Side-chain substitutions in a minibinder against an AIG2-like protein

The starting design is a 92-residue minibinder with three helices, two of which rest against the target, a gamma-glutamylcyclotransferase AIG2-like domain-containing protein from Aestuariivirga. All structures and binding outcomes here are computed, with no experiment behind them.

Target sequence: MFLYFAYGSNMSRRQMRARCPDHECLGKAVLKDHALCFPRHSTYRNCGVAGLVEQPGAEVWGVVYRLHDRDLAALDRREGYDPAMPADANRYNRQAVRVLMDGNELDCLTYFARPEPGEHIPSVAYLATILEGAEENGLPADYVAGLKVVRVL

Starting design: MKETEEERVSREFEIFKKYKADAEKFIAELVKEIAKEYGLTDDEVEIHSELGMDIFHQVAVYVLAAGGNLDDIQKQARKELRELAKKAMAEQ

Modelled complex:
Amino acid sequence: MFLYFAYGSNMSRRQMRARCPDHECLGKAVLKDHALCFPRHSTYRNCGVAGLVEQPGAEVWGVVYRLHDRDLAALDRREGYDPAMPADANRYNRQAVRVLMDGNELDCLTYFARPEPGEHIPSVAYLATILEGAEENGLPADYVAGLKVVRVL
Amino acid sequence: MKETEEERVSREFEIFKKYKADAEKFIAELVKEIAKEYGLTDDEVEIHSELGMDIFHQVAVYVLAAGGNLDDIQKQARKELRELAKKAMAEQ
């Protein structure tokens, strides 16, 4: 069993049920000293997609799932992370982070997007999926309000 | 005359919400057809499902703006997803 911190479209219960049907949702959590960004393009979504950047004083809210170890390889494939490849060959790279849930520290795996040059802007549909997950999981109202003003295509 | 950016975004979110159930049902059926035709793995089914939902919404936005209906949305979304699936299989 391992903990996975989702801050993008995998916060959507519908999407996460399809990807990892046996997951257990533990609830909302916060990653300190990071900001949500859109650092690269996804060919499949044809838009900018969510990532993380270190930023002192900023916060990223997300959802913690408990997953079975056998699901890790499938999750890696979906994120475009191959542990046998160098980091600059992957679309996302898996890293351990420490998040806060109800004041308790949890060690979680999450995925950092490899940045690309230029501006990358999410689509309405992609951001709507992120917002659905944020609202379903009760992320703080001011964080959700910030998501609603993200620039979209 | 002109729709503001805020008005456009609000309208597109409302379209997403309005057609979400129809999209989910239609795309699930369509991806099953594609999966059988191309022998898709479980991972590829999920990828095509995500693509299909995004396509359906984008198509809904412009088809409704042109005066079309749900049938028109579904016909166009089928065409676009099948074209993408065909390209994806050719690149393997």

On the binder's first helix, V9, E12, F13 and F16 cover a nonpolar patch formed by target V124, L127, A128, L131 and V152. Binder R8 hydrogen-bonds to the backbone of the target's tail, while K20 and E24 pair with target E132 and R14. On the second helix, D43, E46 and E50 meet target arginines, I47 and L51 lean on target Y44, and H57 touches target V124 and A125. Each variant is one substitution in the parent, the best design so far.

1. Does the binder bind the target better with E to M at position 12? The glutamate, on the first helix, lies against target V124. Prediction: no, about the same. Methionine touches the same valine, and binder E6 picks up target V149. Either long side chain seems able to supply this contact, charged or not. The parent stays.

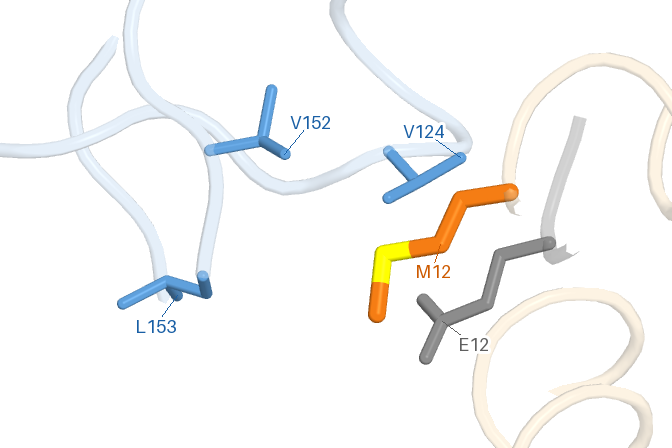
E to M at position 12, with the old side chain in gray, the new one in orange, and target V124, V152 and L153 in blue. Throughout, dashed lines are the polar contacts of just the one model drawn; the text goes by what most predictions agree on, which may be fewer bonds.

2. Would the variant with E to I at position 46 bind less well than the parent? This second-helix glutamate rests on target R19 and forms a salt bridge with R78. Prediction: no, it would bind far better. Isoleucine only grazes target A18, R19 and Y44, but the binder shifts. Its E5, E6 and V9 gain contacts with target V152, V149 and L127, respectively, while its F13 leaves target V124. A compact, uncharged residue may let the whole binder settle more favorably. This variant becomes the parent.

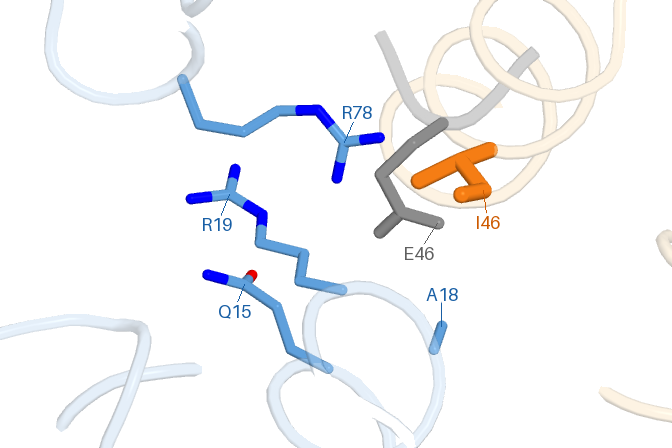
E to I at position 46, with target Q15, A18, R19 and R78.

3. Before it goes on an order sheet, does E to I at position 50 hurt binding? One turn along from position 46, this glutamate touches target Q15, pairs with R19 and hydrogen-bonds to Y44. Prediction: yes, binding suffers badly. No reliable bound arrangement emerges, so there are no new contacts to read. Isoleucine can make neither polar interaction, which is the likely cost. The glutamate stays.

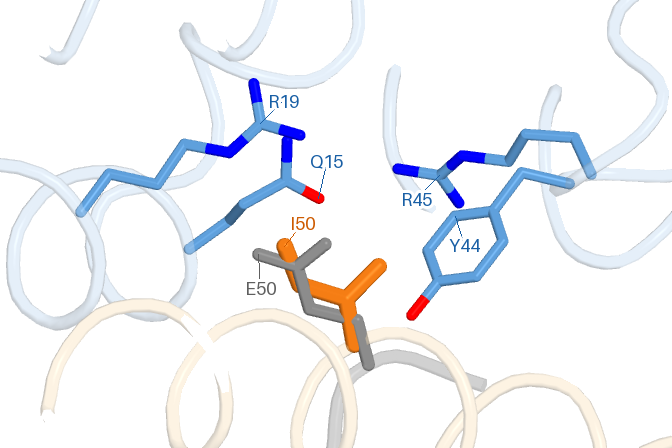
E to I at position 50, with target Q15, R19, Y44 and R45.

4. Does F to A at position 16 leave binding unchanged? The ring extends from the first helix onto target A128 and E132. Prediction: no, binding goes down. Alanine scarcely reaches A128. Binder F13 gains target V124 and L127, but the contacts that binder E5, E6 and V9 acquired in variant 2 disappear. A methyl group probably cannot replace the ring's broad surface, and the parent keeps F16.

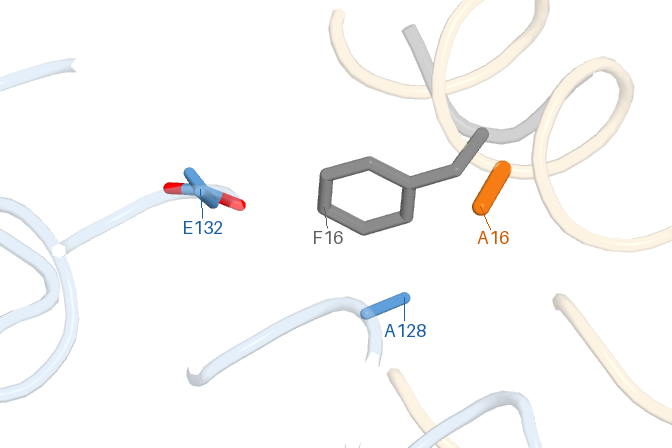
F to A at position 16, with target A128 and E132.

5. Does F to I at position 13 leave affinity intact? In the parent, this first-helix ring sits among target A128, L131, E132 and E135. Prediction: no, affinity drops. Isoleucine only brushes target V124, A128 and L131, and the same contacts of binder E5, E6 and V9 are lost. Being hydrophobic is apparently not enough without the ring's reach. The substitution is dropped.

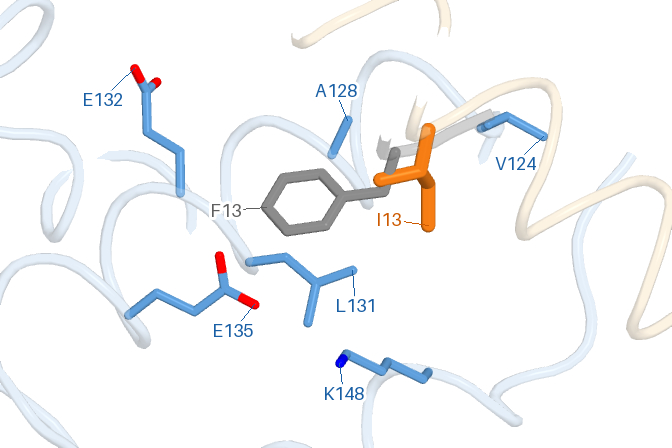
F to I at position 13, with target V124, A128, L131, E132, E135 and K148.

6. Does the binder do better with F to L at position 16? The phenylalanine covers target A128 and E132. Prediction: no, it binds far worse. Leucine makes only faint contact with A128, and binder H57 loses target V124. Together with the alanine result, this suggests a preference for a flat ring, though the contacts do not clearly explain why leucine costs more. The parent is unchanged.

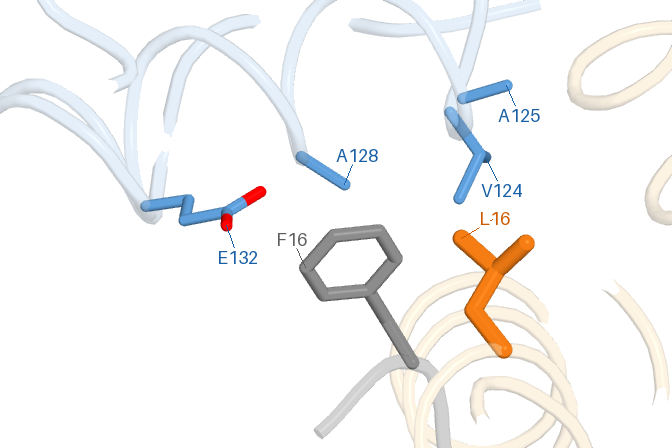
F to L at position 16, with target V124, A125, A128 and E132.

7. Would T to S at position 41 make the design bind less well? The threonine sits in the loop before the second helix and has no lasting contact with the target. Prediction: no, it would bind about as well. Serine has none either, although binder E5 loses its hydrogen bond to the backbone of target V152. A conservative swap off the interface plausibly matters little. T41 stays.

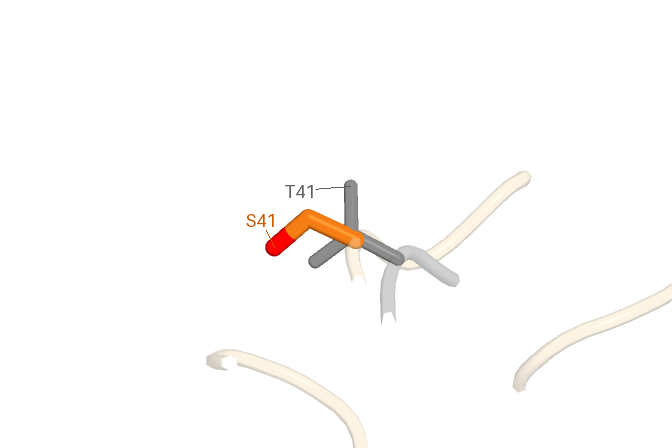
T to S at position 41, with no target residue near enough to draw.

8. Does E to Y at position 5 hurt binding? Near the start of the first helix, this glutamate lies against target R151 and hydrogen-bonds to the backbone of V152. Prediction: yes, binding suffers. Tyrosine keeps a bond to that backbone, but binder E6 loses target V149, and binder V9 loses target L127 and K148. New contacts from binder F13 and F16 do not compensate. The bulky ring may unsettle this end of the helix, and it is not kept.

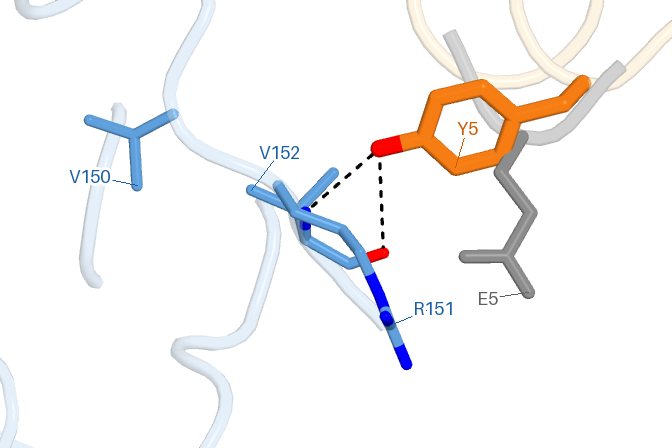
E to Y at position 5, with the old binder laid onto the new pose beside target V150, R151 and V152.

9. Does L to V at position 51 leave binding unchanged? This second-helix leucine leans on target Y44. Prediction: no, binding goes up. Valine still meets Y44, while binder I46 gains contact with target R78 and binder D54 with target R45. The shorter side chain may let the helix nestle closer to these arginines. This variant is the new parent, carrying both I46 and V51.

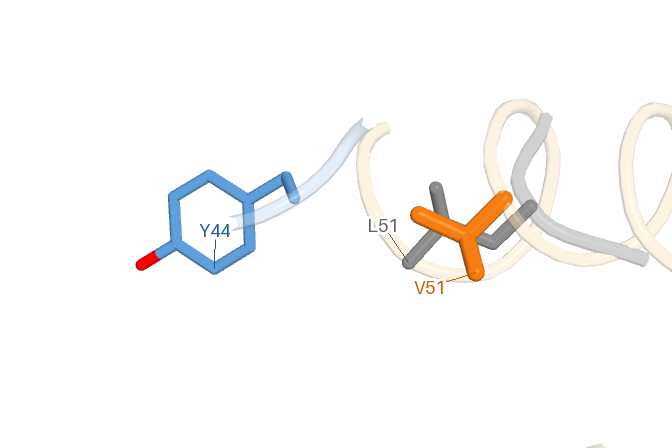
L to V at position 51, with target Y44.

10. Is affinity intact after I to V at position 46? The isoleucine now rests against target R19 and R78. Prediction: yes, affinity is intact. Valine only skims target A18, R19 and R78. That fits the idea that a compact, uncharged residue matters more here than close packing does. With no clear gain, the parent keeps I46.

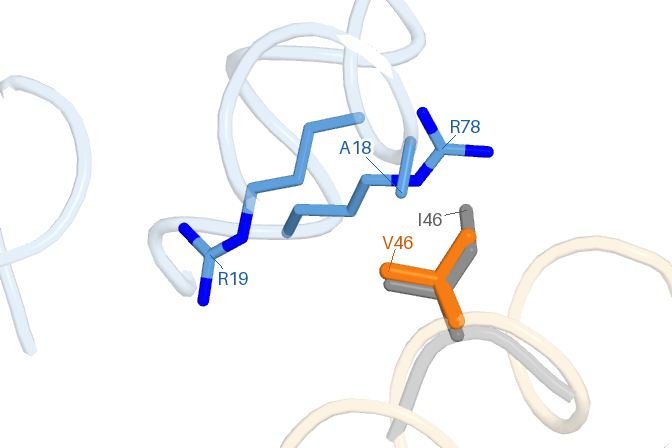
I to V at position 46, with target A18, R19 and R78.

11. Does the binder bind better with A to Y at position 88? This alanine, on the third helix, makes no consistent contact with the target. Prediction: no, about the same. Tyrosine does reach target Y44, but binder I47 and V51 already touch that residue, so another partner may add little. The substitution is not carried forward.

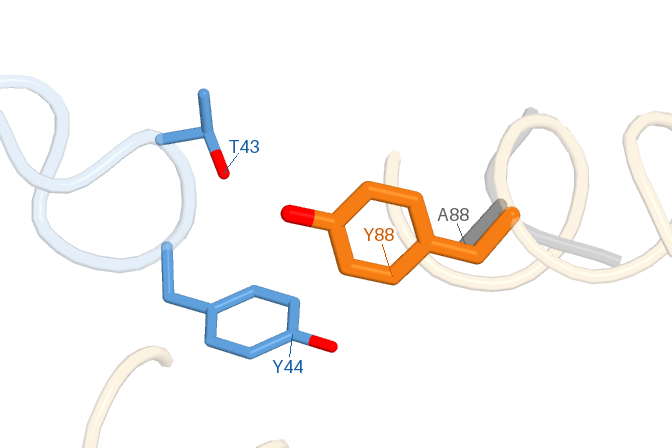
A to Y at position 88, with target T43 and Y44.

12. Would the variant with E to Q at position 50 bind less well? In the current parent, the glutamate touches target Q15 and forms salt bridges with R19 and R45. Prediction: yes, far less well. Glutamine hydrogen-bonds to Q15 and R45, but the salt bridges vanish and the binder shifts, trading contacts along its first helix. Because the two side chains are nearly the same shape, the missing negative charge is the likely cause. The parent stays.

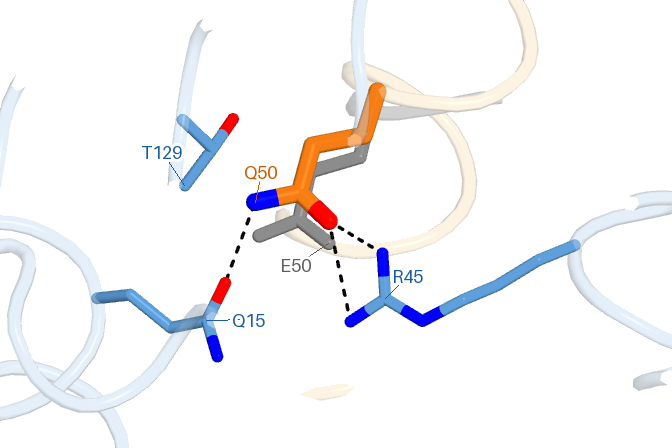
E to Q at position 50, with the old binder laid onto the new pose beside target Q15, R45 and T129.

13. Would an order for E to N at position 5 mean giving up some binding? The glutamate currently lies against target R151. Prediction: no, the change is essentially neutral. Asparagine keeps that contact and hydrogen-bonds to the backbone of target V150 and V152, while binder I46 loses target R78. A small polar residue seems to fit where tyrosine does not, but the added bonds bring no net gain. E5 stays.

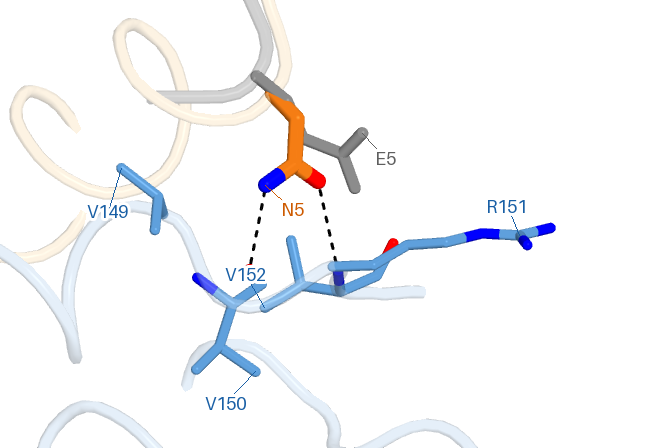
E to N at position 5, with target V149, V150, R151 and V152.

14. Does E to P at position 50 leave binding unchanged? The glutamate sits against target Q15 and pairs with R19 and R45. Prediction: no, binding goes down sharply. The binder cannot be placed on the target with any confidence. Proline removes the charge, as isoleucine and glutamine do, and probably also distorts the helix because it lacks a backbone NH. The parent is retained.

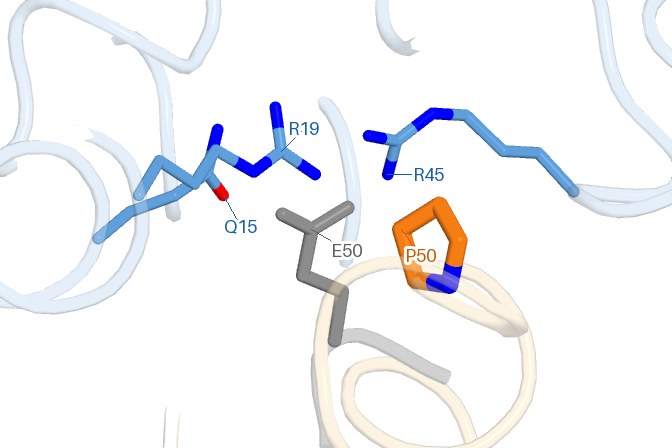
E to P at position 50, with target Q15, R19 and R45.

15. Does I to F at position 46 leave affinity intact? The isoleucine contacts target R19 and R78. Prediction: no, affinity drops steeply. Phenylalanine lies against target Q15 and A18 instead, and the binder moves. Its second helix gains contacts, but its E6, R8 and V9 lose target V149, L153 and L127, respectively. The ring is probably too large for a spot that accepts isoleucine or valine, and it is not kept.

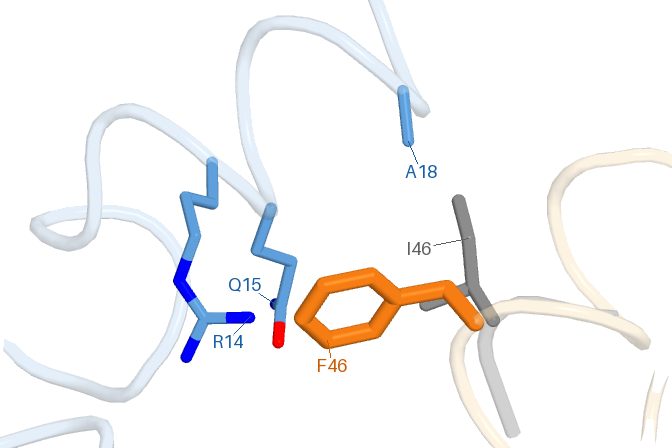
I to F at position 46, with the old binder laid onto the new pose beside target R14, Q15 and A18.

The best design is variant 9, which combines E to I at position 46 with L to V at position 51. It is predicted to bind far better than the start, and its interface is modelled with confidence.

Final design: MKETEEERVSREFEIFKKYKADAEKFIAELVKEIAKEYGLTDDEVIIHSEVGMDIFHQVAVYVLAAGGNLDDIQKQARKELRELAKKAMAEQ

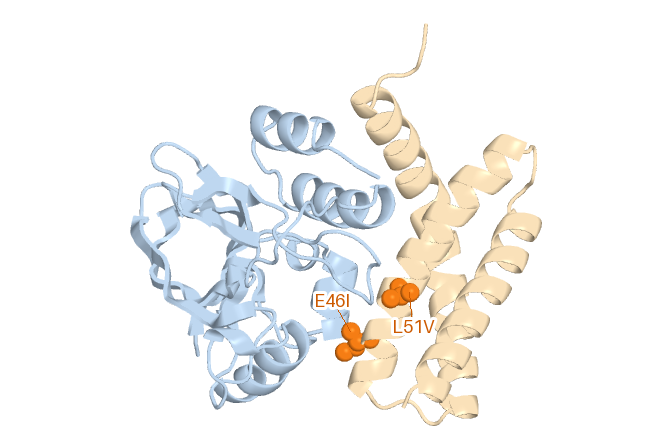
The final complex, with the target in pale blue, the binder in pale orange, and the side chains that differ from the start as orange spheres.

The predictions favor a binder that holds this target with aromatic rings on one helix and a well-placed negative charge on another. On the first helix, that means F13 and F16 over the surface around target A128, where the smaller nonpolar replacements all do worse. Binder position 5, beside the target's tail, accepts glutamate or asparagine more readily than tyrosine. On the second helix, the predictions favor E50 facing target R19 and R45, a compact isoleucine or valine at position 46, and valine over leucine at position 51, against target Y44. The changes to avoid are removing either ring, neutralizing position 50, and placing glutamate or phenylalanine at position 46.